Editing a minibinder against a YCII-related domain

A tryptophan sat on one strand of the target, a YCII-related domain-containing protein, beside a patch of mostly nonpolar side chains. A 69-residue minibinder was edited against this site. Every structure and every effect on binding described here was predicted by computation, not measured.

Target sequence: MPGRIAPLPYRRLPGPSGEPPPRRTHTVILAMDGTDEGAPARRQAARPAHLERMRPAATEGVLTLGCAVLDVPGGQMIGSVVVTAHETDAAARAFWEQDPYVREGVWRDLRIWGTRIAPLPYRPLPGSSG

Starting binder sequence: MKERFGDLEVEVEVKGDLREVKVRDEKGNTATLVIDRDSELIIDATITLKDESAVQKLIDVLMFRKKKF

Folding the sequences together gives this model.
Amino acid sequence: MPGRIAPLPYRRLPGPSGEPPPRRTHTVILAMDGTDEGAPARRQAARPAHLERMRPAATEGVLTLGCAVLDVPGGQMIGSVVVTAHETDAAARAFWEQDPYVREGVWRDLRIWGTRIAPLPYRPLPGSSG
Amino acid sequence: MKERFGDLEVEVEVKGDLREVKVRDEKGNTATLVIDRDSELIIDATITLKDESAVQKLIDVLMFRKKKF
Repeated sequence: MPGRIAPLPYRRLPGPSGEPPPRRTHTVILAMDGTDEGAPARRQAARPAHLERMRPAATEGVLTLGCAVLDVPGGQMIGSVVVTAHETDAAARAFWEQDPYVREGVWRDLRIWGTRIAPLPYRPLPGSSG
Repeated sequence: MKERFGDLEVEVEVKGDLREVKVRDEKGNTATLVIDRDSELIIDATITLKDESAVQKLIDVLMFRKKKF
């Protein structure tokens, strides 16, 4: 079954405050795998090609963050959270539709929204000697 | 080391060449980053969710650590 990016509209989730950001710099996708018995095998089969694609994207600064969603801490991968430096849904969709996780049907339910990642300054964590 | 940021508990631990950042809210949403201290690249990142609304706040904390660890 193909990924859900093309046939279904992306759903916008509200930001942490419920307000849209003033200017979008990045796009977040929460992508959940299928719940059928074949889902783990599909992810495992596509994962080497997915990671090979993600490495240069991270090096070039396009991929800002790639996370596996686990069912429990230390558990099995059941989805992904990915963040790219795309300012529009269209740019993000164009980038992700080429991904093995979309083309091989690993991701089955995708949520997309814009966010703004501000330049530092951040508050240091306790014990940080920054 | 532990600190609280709003409803988030953040624990940072240095393990040799790695820095581990663990974030948890009161509902049990969690995120973990593993960062190579030499290259400052994220080498592993995982999230567990009790609800999808937590994703953005977890990302906000995680993204602060990408460039300042």

The binder's fifth strand paired with the target through backbone hydrogen bonds from A45 and I47 to target A68 and L70. Its helix laid V55, I59 and M63 across the target's sheet, with V55 and Q56 meeting the tryptophan, W113. Each step edited the binder and was compared with the reference, the best design up to that point.

The first step made I47M and T48V in the pairing strand. I47 had rested on target C67 and V81, and T48 on target L70, V72 and P73. When modeled, the pair appeared to enhance binding, and it became the reference. M47 kept its predecessor's contacts, V48 lay against V72 and P73, and binder L49 moved from target L30 to V69 as the pose shifted. Replacing a hydroxyl with a methyl may have suited these nonpolar neighbors, though neither edit was tried alone.

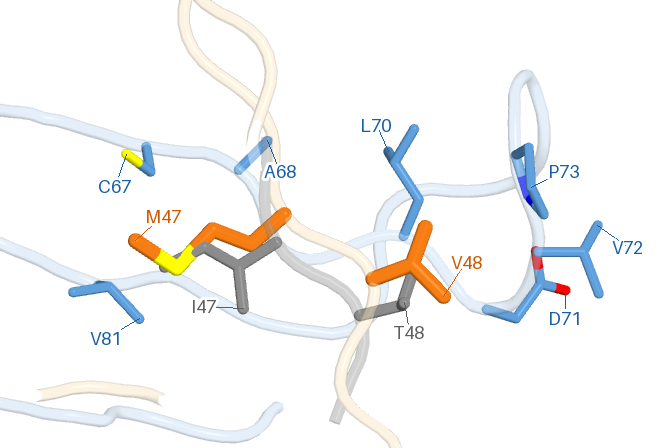
I47M and T48V near target C67, L70, V72, P73 and V81, with old side chains gray, new ones orange and target residues blue. Here and below, any dashes link polar atoms that lie close in one sampled model; some don't hold up in repeat predictions, and the text doesn't count them.

Step two made L58I, L62F, K66M and K67Q in the helix. L58 and K66 had no lasting target contact, while L62 grazed target L65 and K67 grazed target G130. With these edits, predicted binding went up, and all were carried forward. Q67 settled against target L120, and binder V48 reached target L70. I58 and M66 made no lasting contact, and F62 still only grazed L65. Shedding charge near a leucine may have helped, but the contacts explained little.

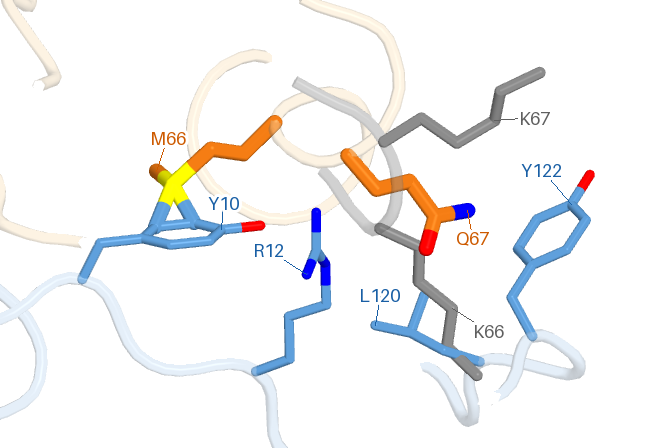
K66M and K67Q near target L120 and Y122, with the old binder laid onto the new pose.

Step three made I42L and V55G. Strand residue I42 had touched target L65, and V55 had nestled among target L30, V81 and W113. Set against the reference, the variant was far inferior in predicted binding. L42 engaged the target's tail from Y122 to L125, but G55 lost its hold, and binder Q56 lost its hydrogen bonds to target W113 and T115. Glycine probably left a nonpolar hollow empty and loosened the helix.

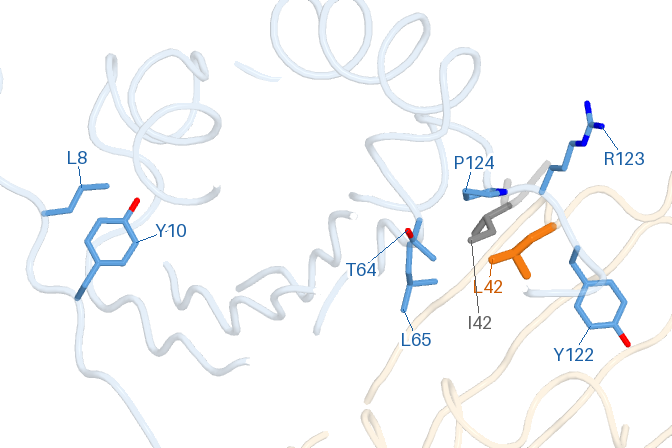
I42L near target L65, Y122, R123 and P124.

Step four combined R37S, T46L, M47I and Q56N. R37 had no lasting contact, T46 lay on target L70, M47 lay on target C67 and V81, and Q56 hydrogen-bonded to target W113 and T115. Put simply, the binder was predicted to stick much less tightly. S37 stayed clear, and L46 and I47 kept the same partners, while N56 held W113 but not T115. Asparagine, one carbon shorter, may have been unable to span both, though the other edits could have contributed.

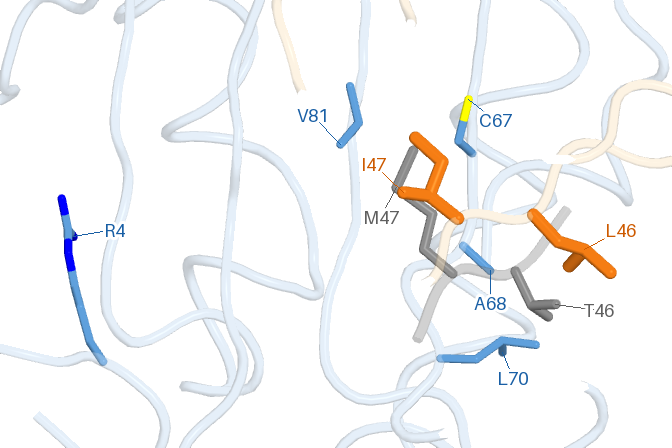
M47I and T46L near target C67, A68, L70 and V81.

Step five made E40L, I43V, M47L and Q67E. E40 and I43 had no regular partners, M47 sat on target C67 and V81, and Q67 on target L120. The modeled edits appeared to leave binding about the same, so the reference stayed. L40 met target Y122 and formed a backbone bond with R123, V43 touched target L125, L47 added target V69, and E67 added target P121. Extra contacts alone evidently did not guarantee a predicted gain.

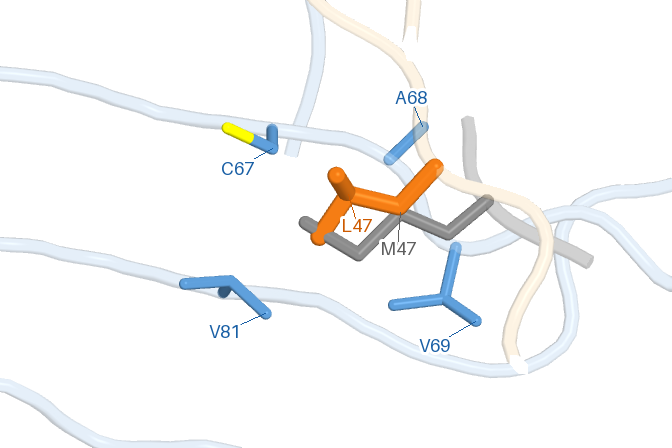
M47L near target C67, A68, V69 and V81.

Step six made E52N and Q56N in the helix. E52 had touched target L30 and formed a salt bridge with target R111, and Q56 had linked target W113 and T115. With these edits, predicted binding went down. Uncharged N52 kept L30 but lost the salt bridge. N56 touched target P16 and bonded to W113, again missing T115. Either polar loss could have been responsible.

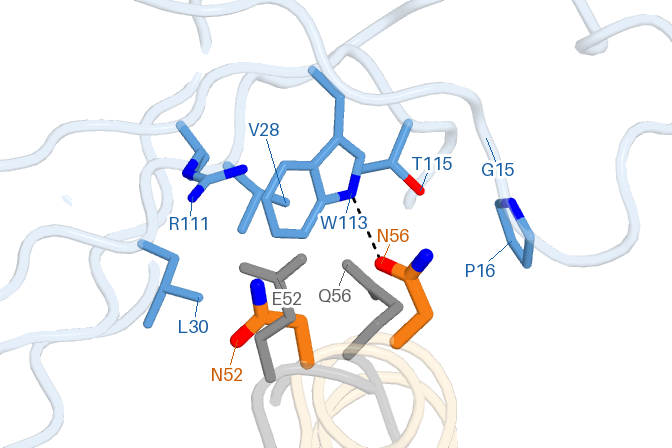
Q56N and E52N near target L30, R111, W113 and T115.

Step seven made I42F, A45I, V55Y and M63K. I42 had touched target L65, A45 had met target C67 and A68, V55 had sat among target L30, V81 and W113, and M63 had covered target L65 and I117. Against the reference, computed binding was far inferior. F42 lost contact, I45 touched L65 and C67 but lost the backbone bond to A68, and Y55 no longer reached V81. K63 left its nonpolar partners to bond with target T115, which binder Q56 released. Crowding and a charge on a greasy surface were both plausible causes.

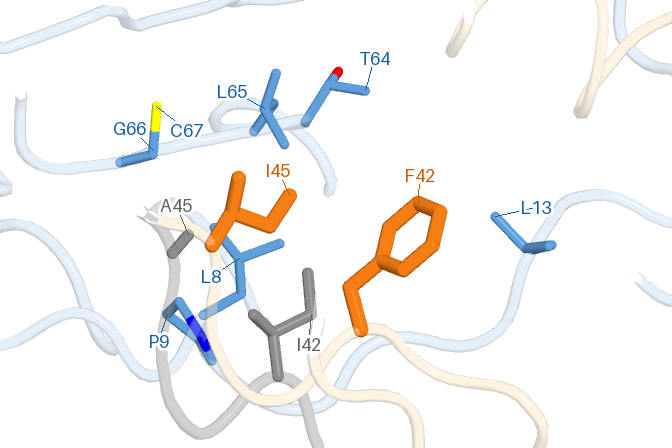
I42F and A45I near target L65, G66 and C67.

Step eight made E40A and I59Q. E40 had no lasting contact, and helix residue I59 had rested on target V28. In short, the binder was expected to hold much less tightly. A40 stayed clear, while Q59 only brushed target V28, V83, T115 and I117. A polar amide in this largely nonpolar spot was the likelier culprit.

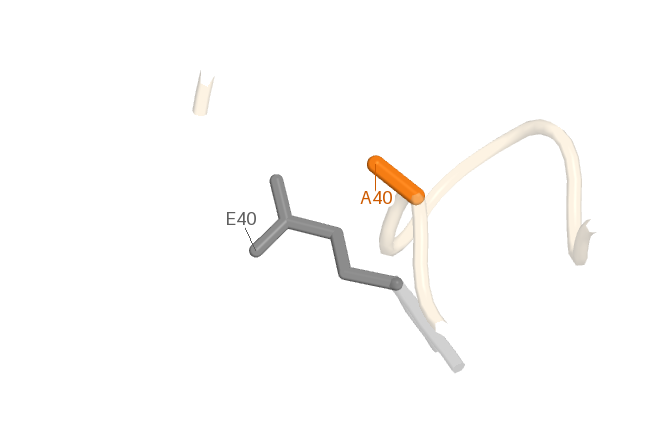
E40A, with the old binder laid onto the new pose and no target residue close enough to be drawn.

Step nine made M1P, at the start of the chain, and E40G, in the fifth strand. Neither old residue had a regular target partner. In the model, the pair appeared to enhance binding, and it became the reference. P1 stayed clear, but G40 formed a backbone bond with target R123, and binder F69 met target Y122. In this shifted pose, binder I35, L41 and I42 also lay along the target's tail. Glycine's flexibility may have helped the strand settle there, although L40 had made the same bond without a gain, and M1P could not be ruled out.

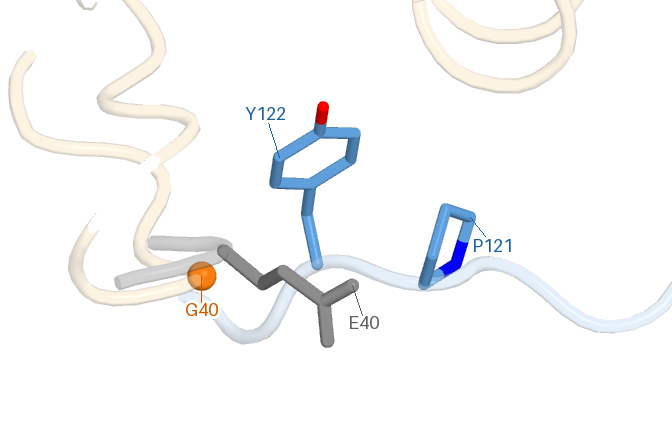
E40G near target P121 and Y122, with the old binder laid onto the new pose.

Step ten made I35Y, L41S, I42P and F62I. I35 had touched target Y122, L41 target R123 and L125, and F62 had skimmed target L65 and C67. I42 had lain along target Y122 to P124, with a backbone bond to R123. With these edits, predicted binding fell. None of the new residues held the target, and binder G40 lost its bond to R123. Proline lacks a backbone NH and serine offers little nonpolar surface, so both may have helped release the tail.

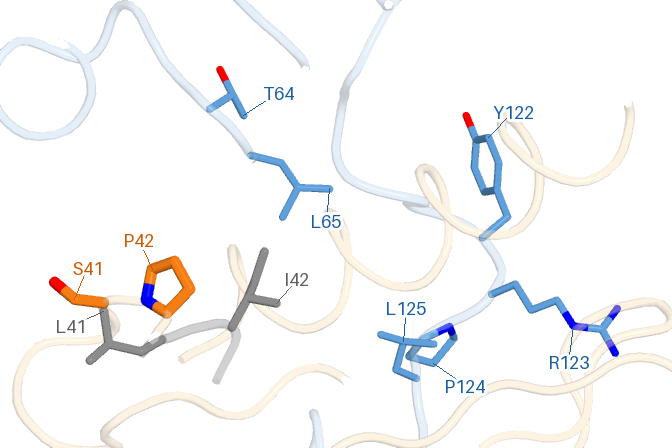
I42P and L41S near target Y122, R123, P124 and L125.

Step eleven made I42A, M47F, E52D and F69Y. I42 had held the target's tail, M47 had touched target C67 and V81, E52 had paired with target R111, and F69 had met target Y122. Compared with the reference, predicted binding was inferior. F47 kept its contacts and added target V69, and D52 kept the salt bridge and touched target W113. However, A42 only grazed target L65, Y69 only grazed target R123, and binder I35 and G40 lost the tail. That loss seemed the likeliest explanation.

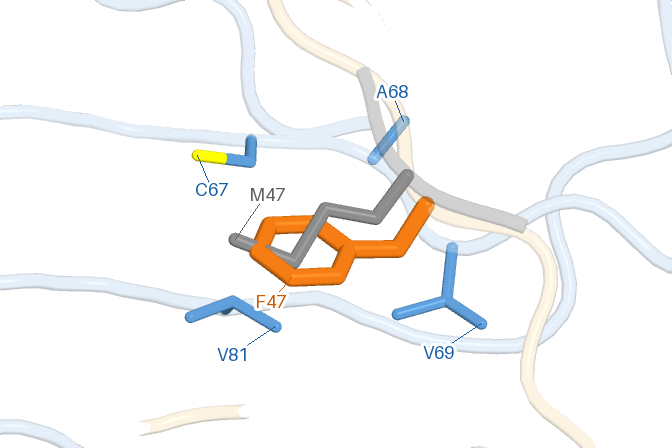
M47F near target C67, A68, V69 and V81.

Step twelve made I42T and I43T. I42 had lain along target Y122 to P124, whereas I43 had just brushed target L125. Simply put, the binder was predicted to stick less tightly. Neither threonine held the target, binder I35 and G40 again lost the tail, and binder V55 lost target L30. Threonine keeps isoleucine's branching, which suggested that size and nonpolar character mattered here.

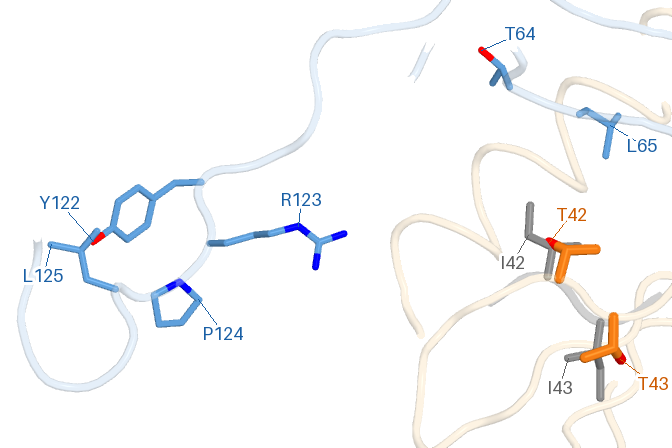
I42T and I43T near target Y122, R123, P124 and L125.

Step thirteen made L49V, V55W, M63Y and Q67V. L49 had touched target V69, V55 target L30, V81 and W113, M63 target L65, I117 and L120, and Q67 target L120. When modeled, these edits appeared to impair binding severely. No reliable pose emerged, so new contacts could not be read. Large rings at 55 and 63 may have kept the helix from seating.

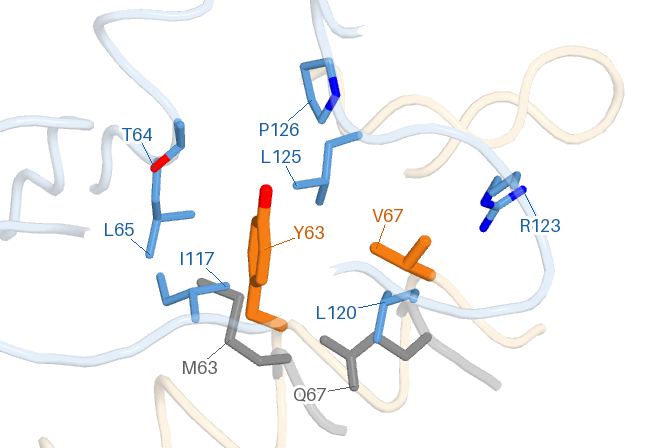
M63Y and Q67V near target L65, I117 and L120.

Step fourteen made I42Q and Q67W. I42 had gripped the target's tail, and Q67 had leaned on target L120. With this pair, expected binding went down. W67 kept L120 and added target P121, but Q42 bonded instead to the backbone of target G66, and binder I35 and G40 lost the tail. The new polar bond apparently did not repay that loss.

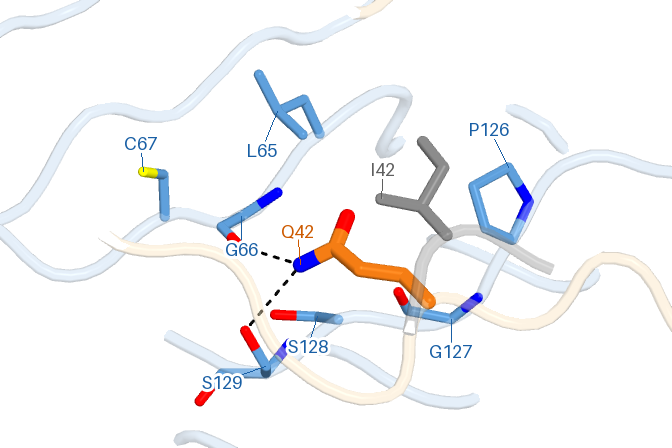
I42Q near target L65, G66 and C67.

Step fifteen made I35L and A45E. I35, on the fourth strand, had touched target Y122, while A45 had touched target C67 and bonded to the A68 backbone. Beside the reference, the variant was inferior in computed binding. E45 kept those contacts and added target L65 and G66, with a hydrogen bond to the latter's backbone. L35 lost Y122, and binder G40 and L41 let go of the tail. Either edit might have dislodged it.

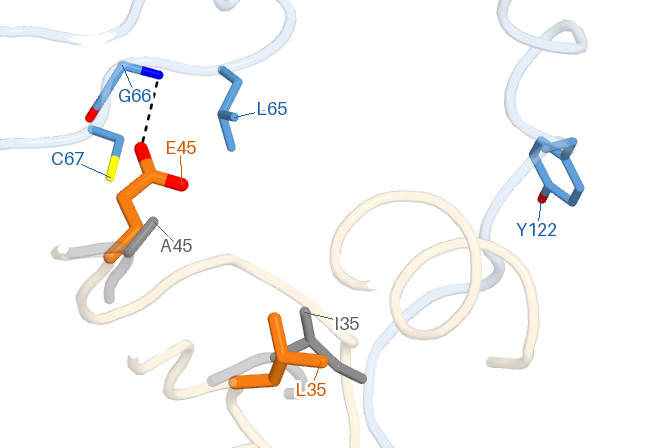
A45E and I35L near target L65, G66, C67 and Y122.

Step sixteen made L49I and Q56Y. L49 had rested on target V69, and Q56 had bonded to target W113 and T115. Put plainly, the binder was predicted to hold less tightly. I49 kept V69, while Y56 lay against target G15, P16 and W113 without either hydrogen bond. Ring packing seemed a poor substitute for the amide's bonds.

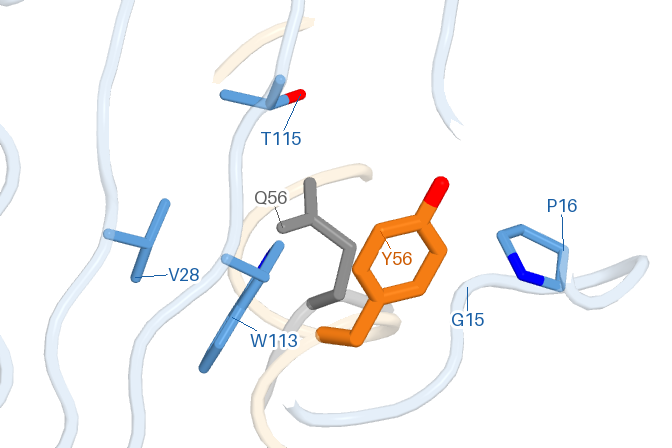
Q56Y near target G15, P16, W113 and T115.

Step seventeen made R37K, A45D, L49N and E52D. R37 had touched target Y122, A45 target C67 and A68, L49 target V69, and E52 target R111. As modeled, the edits appeared to impair binding greatly. The pose was too uncertain to yield contacts. D52 had kept its salt bridge earlier, so suspicion fell more on D45 and N49, short polar residues placed against nonpolar partners.

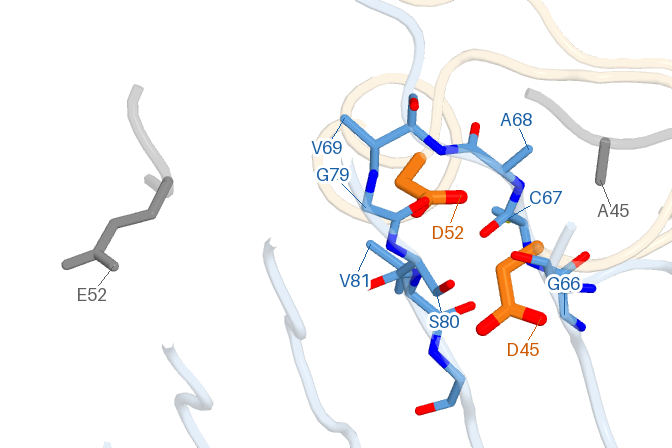
A45D and E52D near target C67, A68, V69 and V81, with the variant laid onto the earlier design's pose.

The best design was the one from step nine, carrying M1P, E40G, I47M, T48V, L58I, L62F, K66M and K67Q. Its predicted binding was far better than the starting binder's, and its interface was modeled with confidence.

Final binder sequence: PKERFGDLEVEVEVKGDLREVKVRDEKGNTATLVIDRDSGLIIDATMVLKDESAVQKIIDVFMFRMQKF

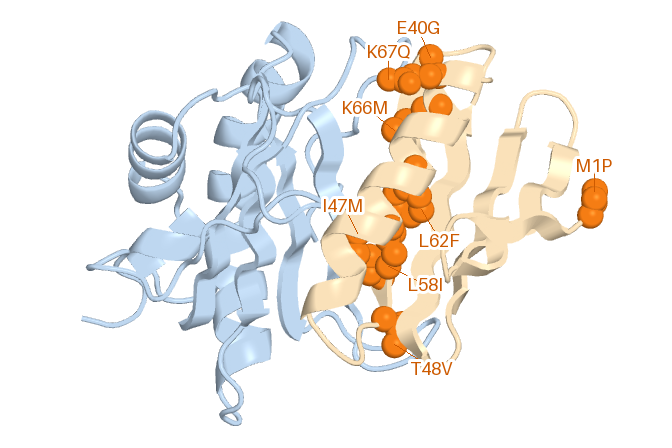
The final complex, with the target pale blue, the binder pale orange and side chains that differ from the start as orange spheres.

Edits always came in groups, so preferences at single positions remained inferences. The predictions favored a binder strand paired with target A68 and L70, with small alanine at 45, methionine at 47 (leucine seemed tolerable) and nonpolar residues at 48 and 49. On the helix, they favored compact V55 and nonpolar I59 and M63 over the target's sheet, an acid at 52 for target R111, and glutamine at 56 to bridge target W113 and T115. Along the target's tail, from L120 to L125, they favored G40 and I42 for backbone bonds to R123, supported by nonpolar I35, L41, M66 and F69. They disfavored glycine or large rings at 55, polar residues at 59 and 63, larger side chains at 45, asparagine or tyrosine at 56, and small, polar or proline replacements at 42 that let the tail go.